User: The target is a prokaryotic DksA/TraR C4-type zinc finger from Bremerella: MARTVAKCEICREWIDAERLEAVPGTRLCREHAEQINQYGGEFLTVAREDRTSKSGSLKINIGGVTTERVPNQKAMDQLRDDYEMQLDDD

The starting binder is a nanobody: QVQLAESGGGLVQAGGSLRLSCAASGRTFSLYSMGWFRQAPGKERDFVAGINLIGGITYYADSVKGRFTITRDNYKNTLYLQMDSLKPEDTAVYYCKGMLREYYTGEKKKVWGQGTLVTVSS

Folding the sequences together gives this model.
Amino acid sequence: MARTVAKCEICREWIDAERLEAVPGTRLCREHAEQINQYGGEFLTVAREDRTSKSGSLKINIGGVTTERVPNQKAMDQLRDDYEMQLDDD
Amino acid sequence: QVQLAESGGGLVQAGGSLRLSCAASGRTFSLYSMGWFRQAPGKERDFVAGINLIGGITYYADSVKGRFTITRDNYKNTLYLQMDSLKPEDTAVYYCKGMLREYYTGEKKKVWGQGTLVTVSS
């Protein structure tokens, strides 16, 4: 039986199986998932605006907003930097 | 870019306390993750404590947990290390360090203070 396994991208500890199933696409163990909330969370909901263009014969401006969930890379990078302070002995 | 200056070091008896300060110049202190390091004579520089940019996450070396407390005040642009229950093995030059990831380049920048000497007598 194959099962999904992954390590936290911050501390390299295994992510528990329940979290992997409950949070699709998670890259963080529970501890670091709680910490990243200080930076807006592991994922962002971004709005994507449909652009409308005017044509010469039709002036209907129909705009829509869709949303998608994307990784919060800035938060991940910041959390990683915070963690690496303790490991980085320059 | 920020510049760092430590103060508050000195001579103290074992069991005593000191509070170190690290004053930051510049308007971007709140964007830096901060830490304290120390270097004893003849030894490599070691991590002591770290704090993230808004103060909600802290890290401590095992040798200082429960005795030292790192804090920051982003209004005063100052990093602190409260050192309690000091031991002779805490004798070292203490440095503050800041780290910033630049927004446009993604490059990690590091800055160090000049150090402040702490001597703990037995």

How does it sit?

Model: It lies along the target's acidic C-terminal helix and tail. Numbering each chain sequentially, the binder's CDR1 residue S33 hydrogen-bonds to the target's Q78 and D82, while CDR2 reaches Q38 and Y39 on another helix. Framework residues F37 and F47 cover the target's M85, and CDR3's K97, R101, K108 and K110 pair with its acidic side chains. All structures and binding outcomes here are predictions, with no measurements behind them.

User: The first mutant has I57->G, Y59->H and K110->R. In CDR2, I57 touches the target's Q35 and Q38, and Y59 its D82, Y83 and Q86; K110 pairs with its D88 and D90. Is affinity likely to rise or fall?

Model: Likely to fall. The pose shifts: G57 only grazes Y39, H59 keeps just Q86, and R110 moves to D89. The smaller CDR2 side chains probably cover the helices less well.

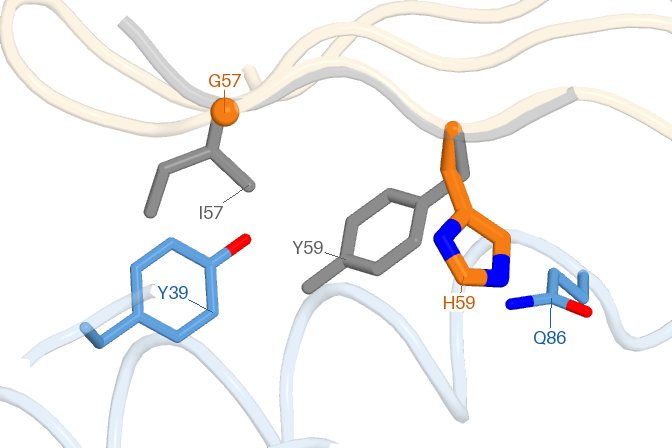
Y59->H and I57->G by the target's Y39 and Q86, with the old binder overlaid on the new pose, old side chains gray, new ones orange and target residues blue. Each close-up shows one of several predicted models, with close polar atoms joined by dashes; a bond that most other predictions lack is treated as absent in the text.

User: Next are L53->I, G56->D and Y59->M, all in CDR2. L53 rests on the target's Y39 and Q78, G56's backbone bonds to Q38, and Y59 lies along the C-terminal helix. What is expected relative to the running best?

Model: Likely impaired. M59 still meets D82 and Q86, but I53 and D56 make no lasting contact and the pose moves. CDR2 seems to lose its hold around Q38.

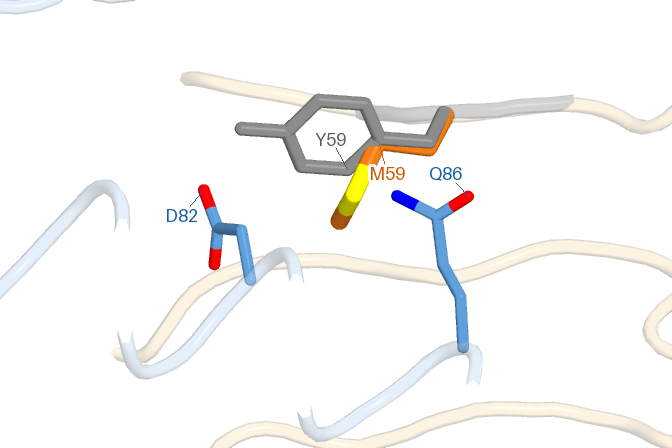
Y59->M by the target's D82 and Q86, with the old binder overlaid on the new pose.

User: Is it predicted to bind better or worse after G35->R, G56->L and R101->G? G35 in CDR1 skims the target's M85, G56 bonds to Q38, and R101 touches D77 and pairs with D81.

Model: Far worse, by prediction, and no reliable pose emerges. Arginine may not fit where glycine faces M85, and removing R101 gives up a salt bridge.

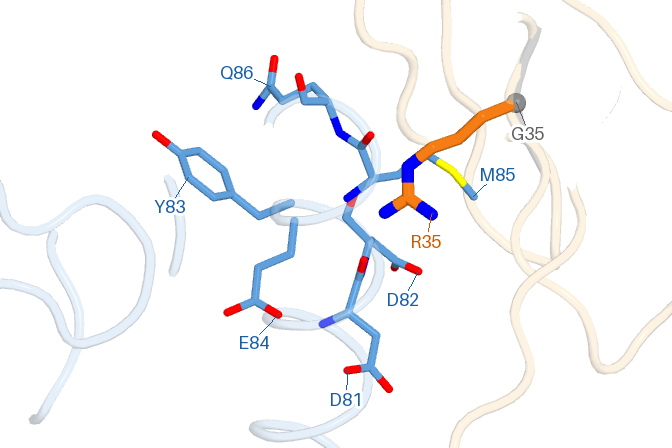
G35->R overlaid on the earlier pose, by the target's D81 through Q86.

User: Does predicted binding go down after Y32->D, S33->N and I54->N? Y32 in CDR1 has no stable contact, S33 bonds to the target's Q78 and D82, and I54 in CDR2 touches Q38.

Model: No, it is predicted to go up, making this the running best. N33 bonds to D82, N54 comes free, and D32 sits near the like-charged D81. The pose shifts, bringing the binder's F37 against Q86, L87 and D88. Losing mutants make that move too, so the contacts don't clearly explain the gain.

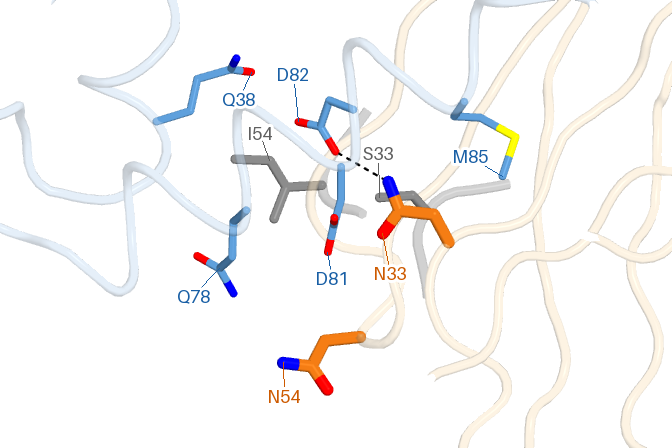
S33->N and I54->N with the target's Q38, Q78, D81, D82 and M85.

User: Is modelled binding diminished with N33->Y, I57->S and Y59->V? N33 bonds to the target's D82, I57 now rests on Q38 and Y39, and Y59 bonds to D82 while covering M85 and Q86.

Model: Yes, greatly diminished in the prediction, with no trustworthy pose. Tyrosine may crowd position 33, while serine and valine offer the helices less surface.

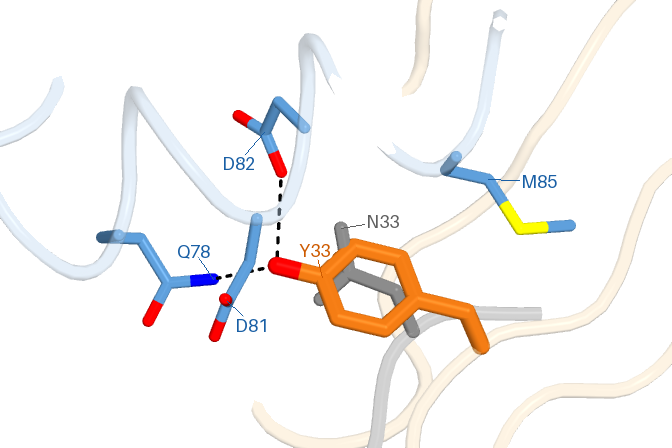
N33->Y with the target's Q78, D81, D82 and M85.

User: Assess D32->K with Y59->S. D32 neighbors the target's D81, and Y59 spans D82, M85 and Q86.

Model: Likely to lose affinity. K32 finds no partner, S59 scarcely reaches Q86, and the binder's K97 loses E84 and D89. Relieving the charge repulsion apparently cannot make up for the missing ring.

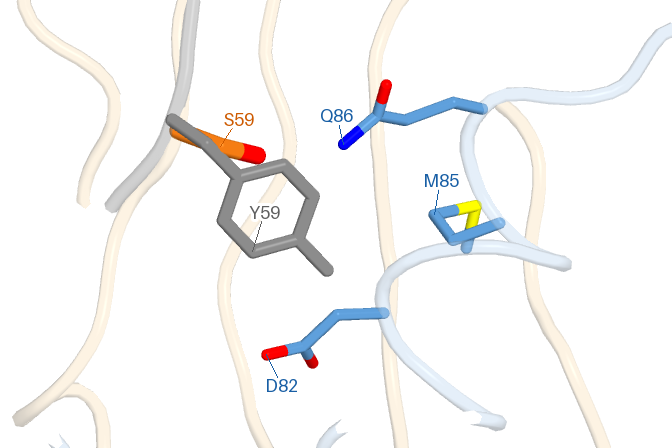
Y59->S with the target's D82, M85 and Q86.

User: Report the expected outcome of D32->R, I57->F and Y59->L. D32 is near the target's D81, I57 on Q38 and Y39, and Y59 on D82, M85 and Q86.

Model: Likely impaired. R32 stays unpaired, F57 turns to Q35, D82 and M85, and L59 holds only Q86. The binder's K97 also loses its bonds to the target's backbone. A ring at 57 seems a poor substitute for one at 59.

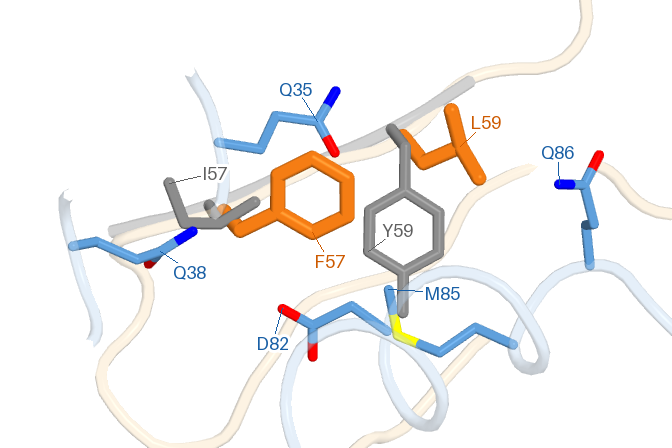
I57->F and Y59->L by the target's Q35, Q38, D82, M85 and Q86, with the old binder overlaid on the new pose.

User: Better or worse after D32->R and K110->R? D32 is beside the target's D81, and K110 now pairs with E84 and D89.

Model: Better, as modelled, so this becomes the running best. R110 keeps those salt bridges and also lies against D90, while R32 has no lasting contact. Arginine's broad charged group may suit the acidic tail, though removing the repulsion at 32 could also contribute.

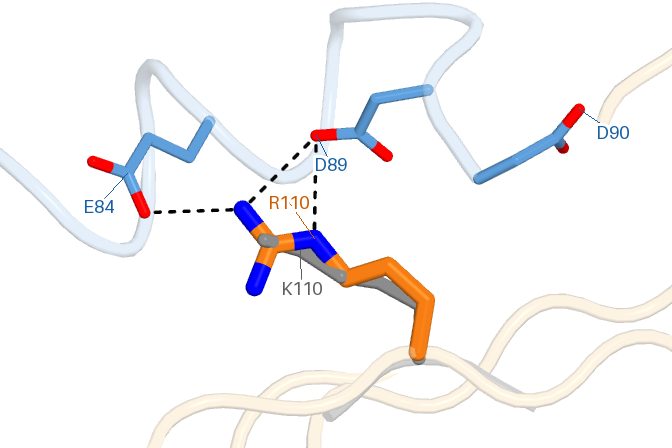
K110->R with the target's E84, D89 and D90.

User: Is binding expected to drop after R32->D, G55->Y and Y103->D? These sit in CDR1, CDR2 and CDR3 respectively, and none steadily touches the target.

Model: No, it is predicted to rise, and this is the new running best. Y55 settles against the target's Y39 and Q78, and the binder's N52 gains hydrogen bonds to Q78 and D82. D103 stays free, and D32 is again near D81. The new ring plausibly ties CDR2 to both helices, although its effect isn't isolated.

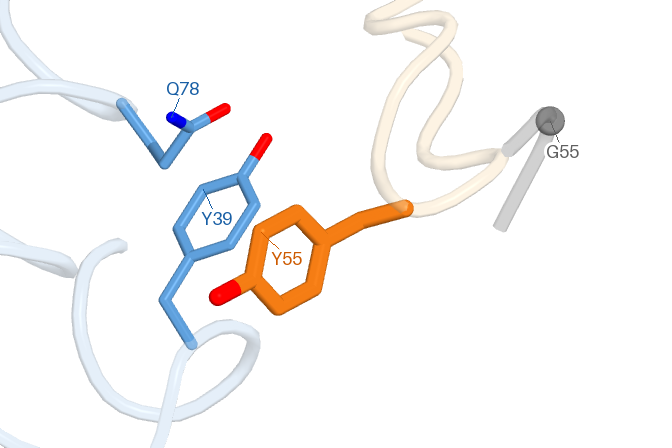
G55->Y by the target's Y39 and Q78, with the old binder overlaid on the new pose.

User: Is computed binding diminished with S30->D, N33->H and Y55->G? S30 in CDR1 is free, N33 bonds to the target's D82 and touches M85, and Y55 rests on Y39 and Q78.

Model: Yes, the predicted loss is large. H33 bonds to Q78 and D82, but D30 and G55 touch nothing steadily, and the binder's N52 loses Y39 and Q78. Added contacts at 33 apparently don't compensate for a loosened CDR2.

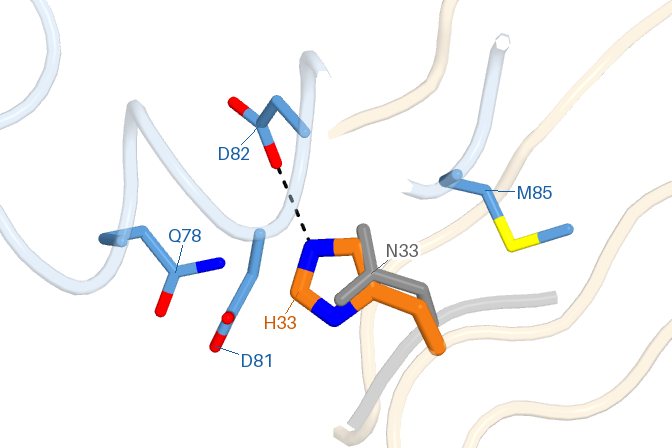
N33->H with the target's Q78, D81, D82 and M85.

User: Are Y59->K and R110->K likely to gain or lose affinity? Y59 covers the target's D82, M85 and Q86, and R110 pairs with E84 and D89.

Model: Likely to lose it. K59 touches only Q86, and K110 has no stable partner. Positive charge alone seems insufficient, even on this acidic surface.

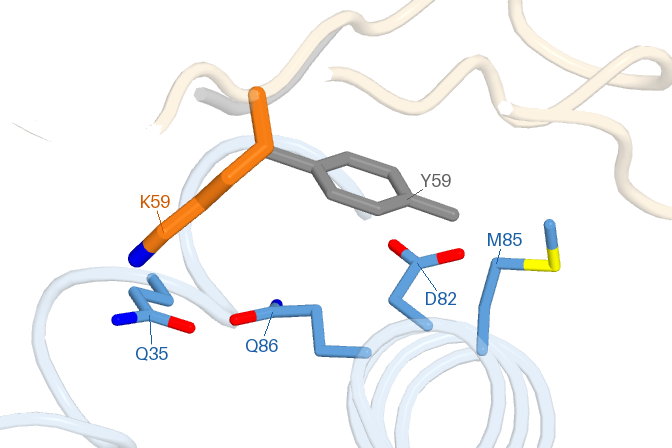
Y59->K with the target's Q35, D82, M85 and Q86.

User: What is expected from N52->I and Y59->G? N52 in CDR2 bonds to the target's Y39, Q78 and D82, and Y59 covers D82, M85 and Q86.

Model: Likely severely impaired, without a dependable pose. Isoleucine's side chain cannot hydrogen-bond and glycine has none to pack, so CDR2 probably loses both kinds of grip.

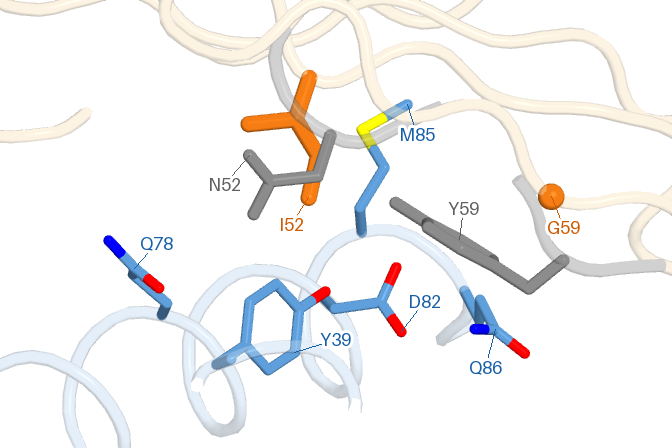
N52->I and Y59->G with the target's Y39, Q78, D82, M85 and Q86.

User: Better or worse after N33->V and K97->I? Both touch the target's M85; N33 also bonds to D82, and K97 to the backbone of M85 and L87.

Model: Worse, the prediction suggests. Both replacements still touch M85, but neither makes those hydrogen bonds. These positions appear to need polar groups as well as packing.

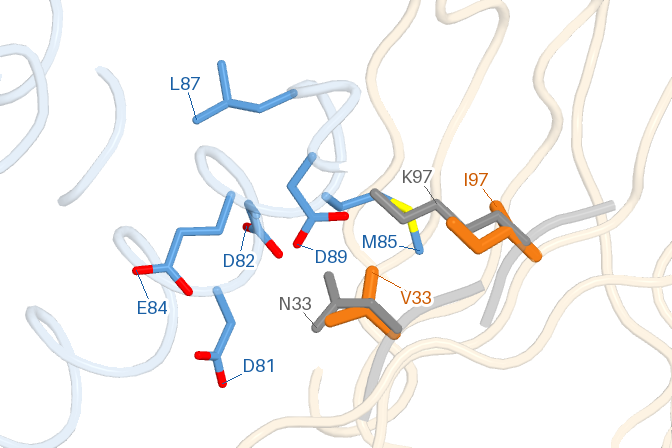
N33->V and K97->I with the target's D81, D82, E84, M85, L87 and D89.

User: Does predicted binding go down after D32->G, N33->Q and Y55->E? D32 is near the target's D81, N33 on D82 and M85, and Y55 on Y39 and Q78.

Model: Yes, it is expected to. G32 is free, Q33 touches D81 and M85 without bonding to D82, and E55 keeps only Y39. The longer amide may overshoot, and glutamate lacks tyrosine's flat face.

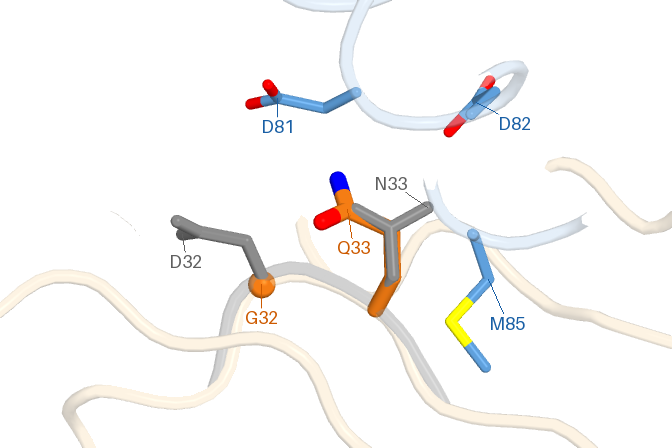
N33->Q and D32->G with the target's D81, D82 and M85.

User: Is modelled binding diminished with N33->W, N52->G and R110->A? N33 bonds to the target's D82, N52 to Y39, Q78 and D82, and R110 pairs with E84 and D89.

Model: Yes, sharply by prediction, and no convincing pose forms. Tryptophan may be too bulky against the helix, and the other changes strip away polar anchors.

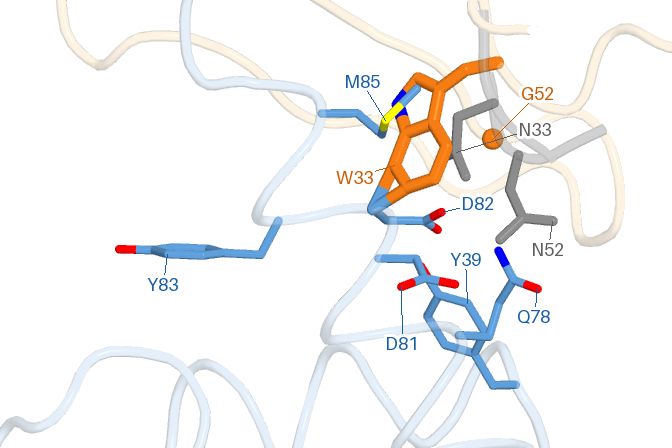
N33->W and N52->G with the target's Y39, Q78, D81, D82, Y83 and M85.

User: Assess F29->D, N33->H and Y55->L. F29 in CDR1 is off the interface, N33 meets the target's D82 and M85, and Y55 its Y39 and Q78.

Model: Likely to lose affinity. D29 stays free, H33 bonds to D82, and L55 still touches Y39 and Q78. However, the binder's N52 loses its bonds to Y39 and Q78, suggesting that its geometry depends on its neighbors.

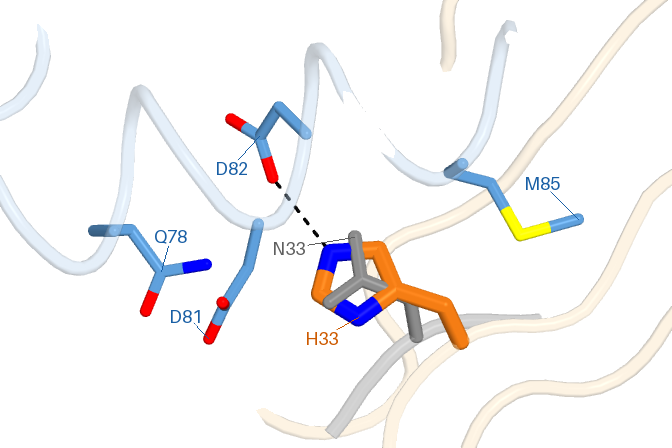
N33->H with the target's Q78, D81, D82 and M85.

User: Report the expected outcome of I57->L, Y59->N and K108->T. I57 rests on the target's Q38 and Y39, Y59 on D82, M85 and Q86, and K108 pairs with D81 and E84.

Model: Likely much impaired. L57 preserves the packing, but N59 just brushes Q86 and T108 hardly reaches D81 and E84. The lost ring and salt bridges are the probable causes.

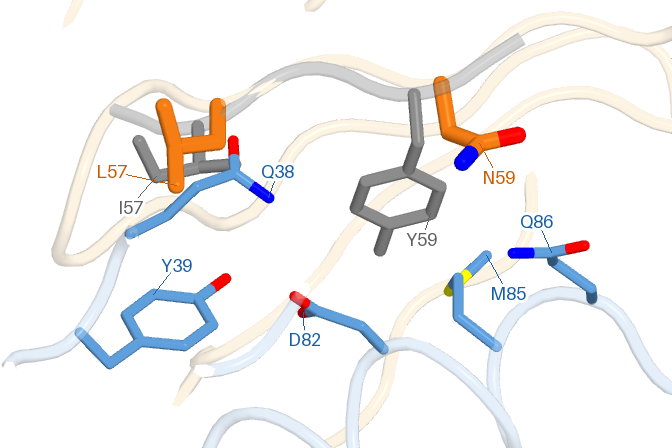
I57->L and Y59->N with the target's Q38, Y39, D82, M85 and Q86.

User: Better or worse after N33->H, Y55->L and R110->K? N33 meets the target's D82 and M85, Y55 its Y39 and Q78, and R110 its E84 and D89.

Model: Much worse, as computed. H33 still bonds to D82, but L55 keeps only Y39, K110 keeps only D89, and the binder's N52 loses its bonds to Y39 and D82. The hold probably weakens at both ends of the site.

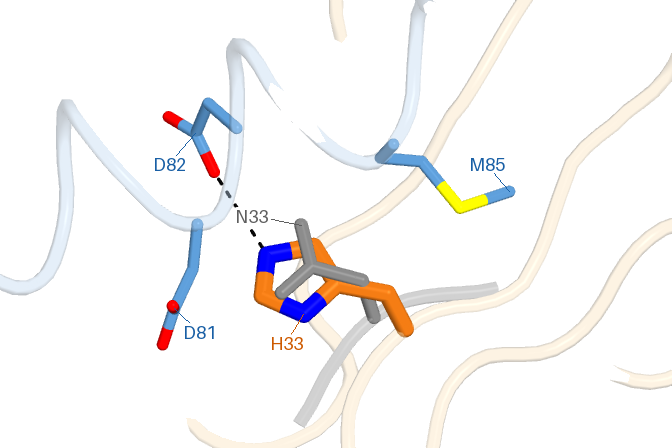
N33->H with the target's D81, D82 and M85.

User: Which design is best overall?

Model: The one carrying Y32->D, S33->N, I54->N, G55->Y, Y103->D and K110->R, which is predicted to bind far better than the start: QVQLAESGGGLVQAGGSLRLSCAASGRTFSLDNMGWFRQAPGKERDFVAGINLNYGITYYADSVKGRFTITRDNYKNTLYLQMDSLKPEDTAVYYCKGMLREDYTGEKKRVWGQGTLVTVSS

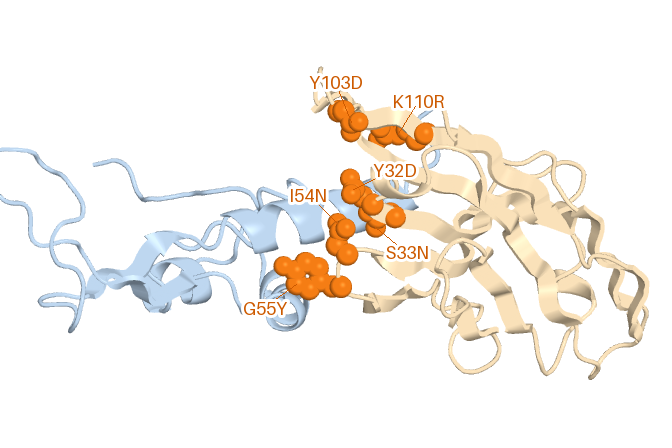
The final complex, with the target pale blue, the binder pale orange and side chains differing from the start as orange spheres.

User: What does this target want from a binder?

Model: The predictions favor compact amides at binder positions 33 and 52, bonding to the target's D82, with N52 also reaching Y39 and Q78. They favor tyrosine at 55 against Y39 and Q78, an aliphatic side chain at 57 against Q38 and Y39, and tyrosine at 59 across D82, M85 and Q86. The binder's F37, F47 and M99 supply further nonpolar cover along the helix and tail.

The acidic stretch suits long basic side chains: R101 and K108 at the target's D81 and E84, R110 at E84 and D89, and framework R45 at D88. The binder's K97 holds the backbone where the helix ends.

The predictions argue against replacing Y59, putting bulk at 33 or 35, disturbing N52's bonds, or removing the CDR3 charges. Acidic residues are tolerated at 32 and 103. Since changes always come in groups, these preferences remain inferences.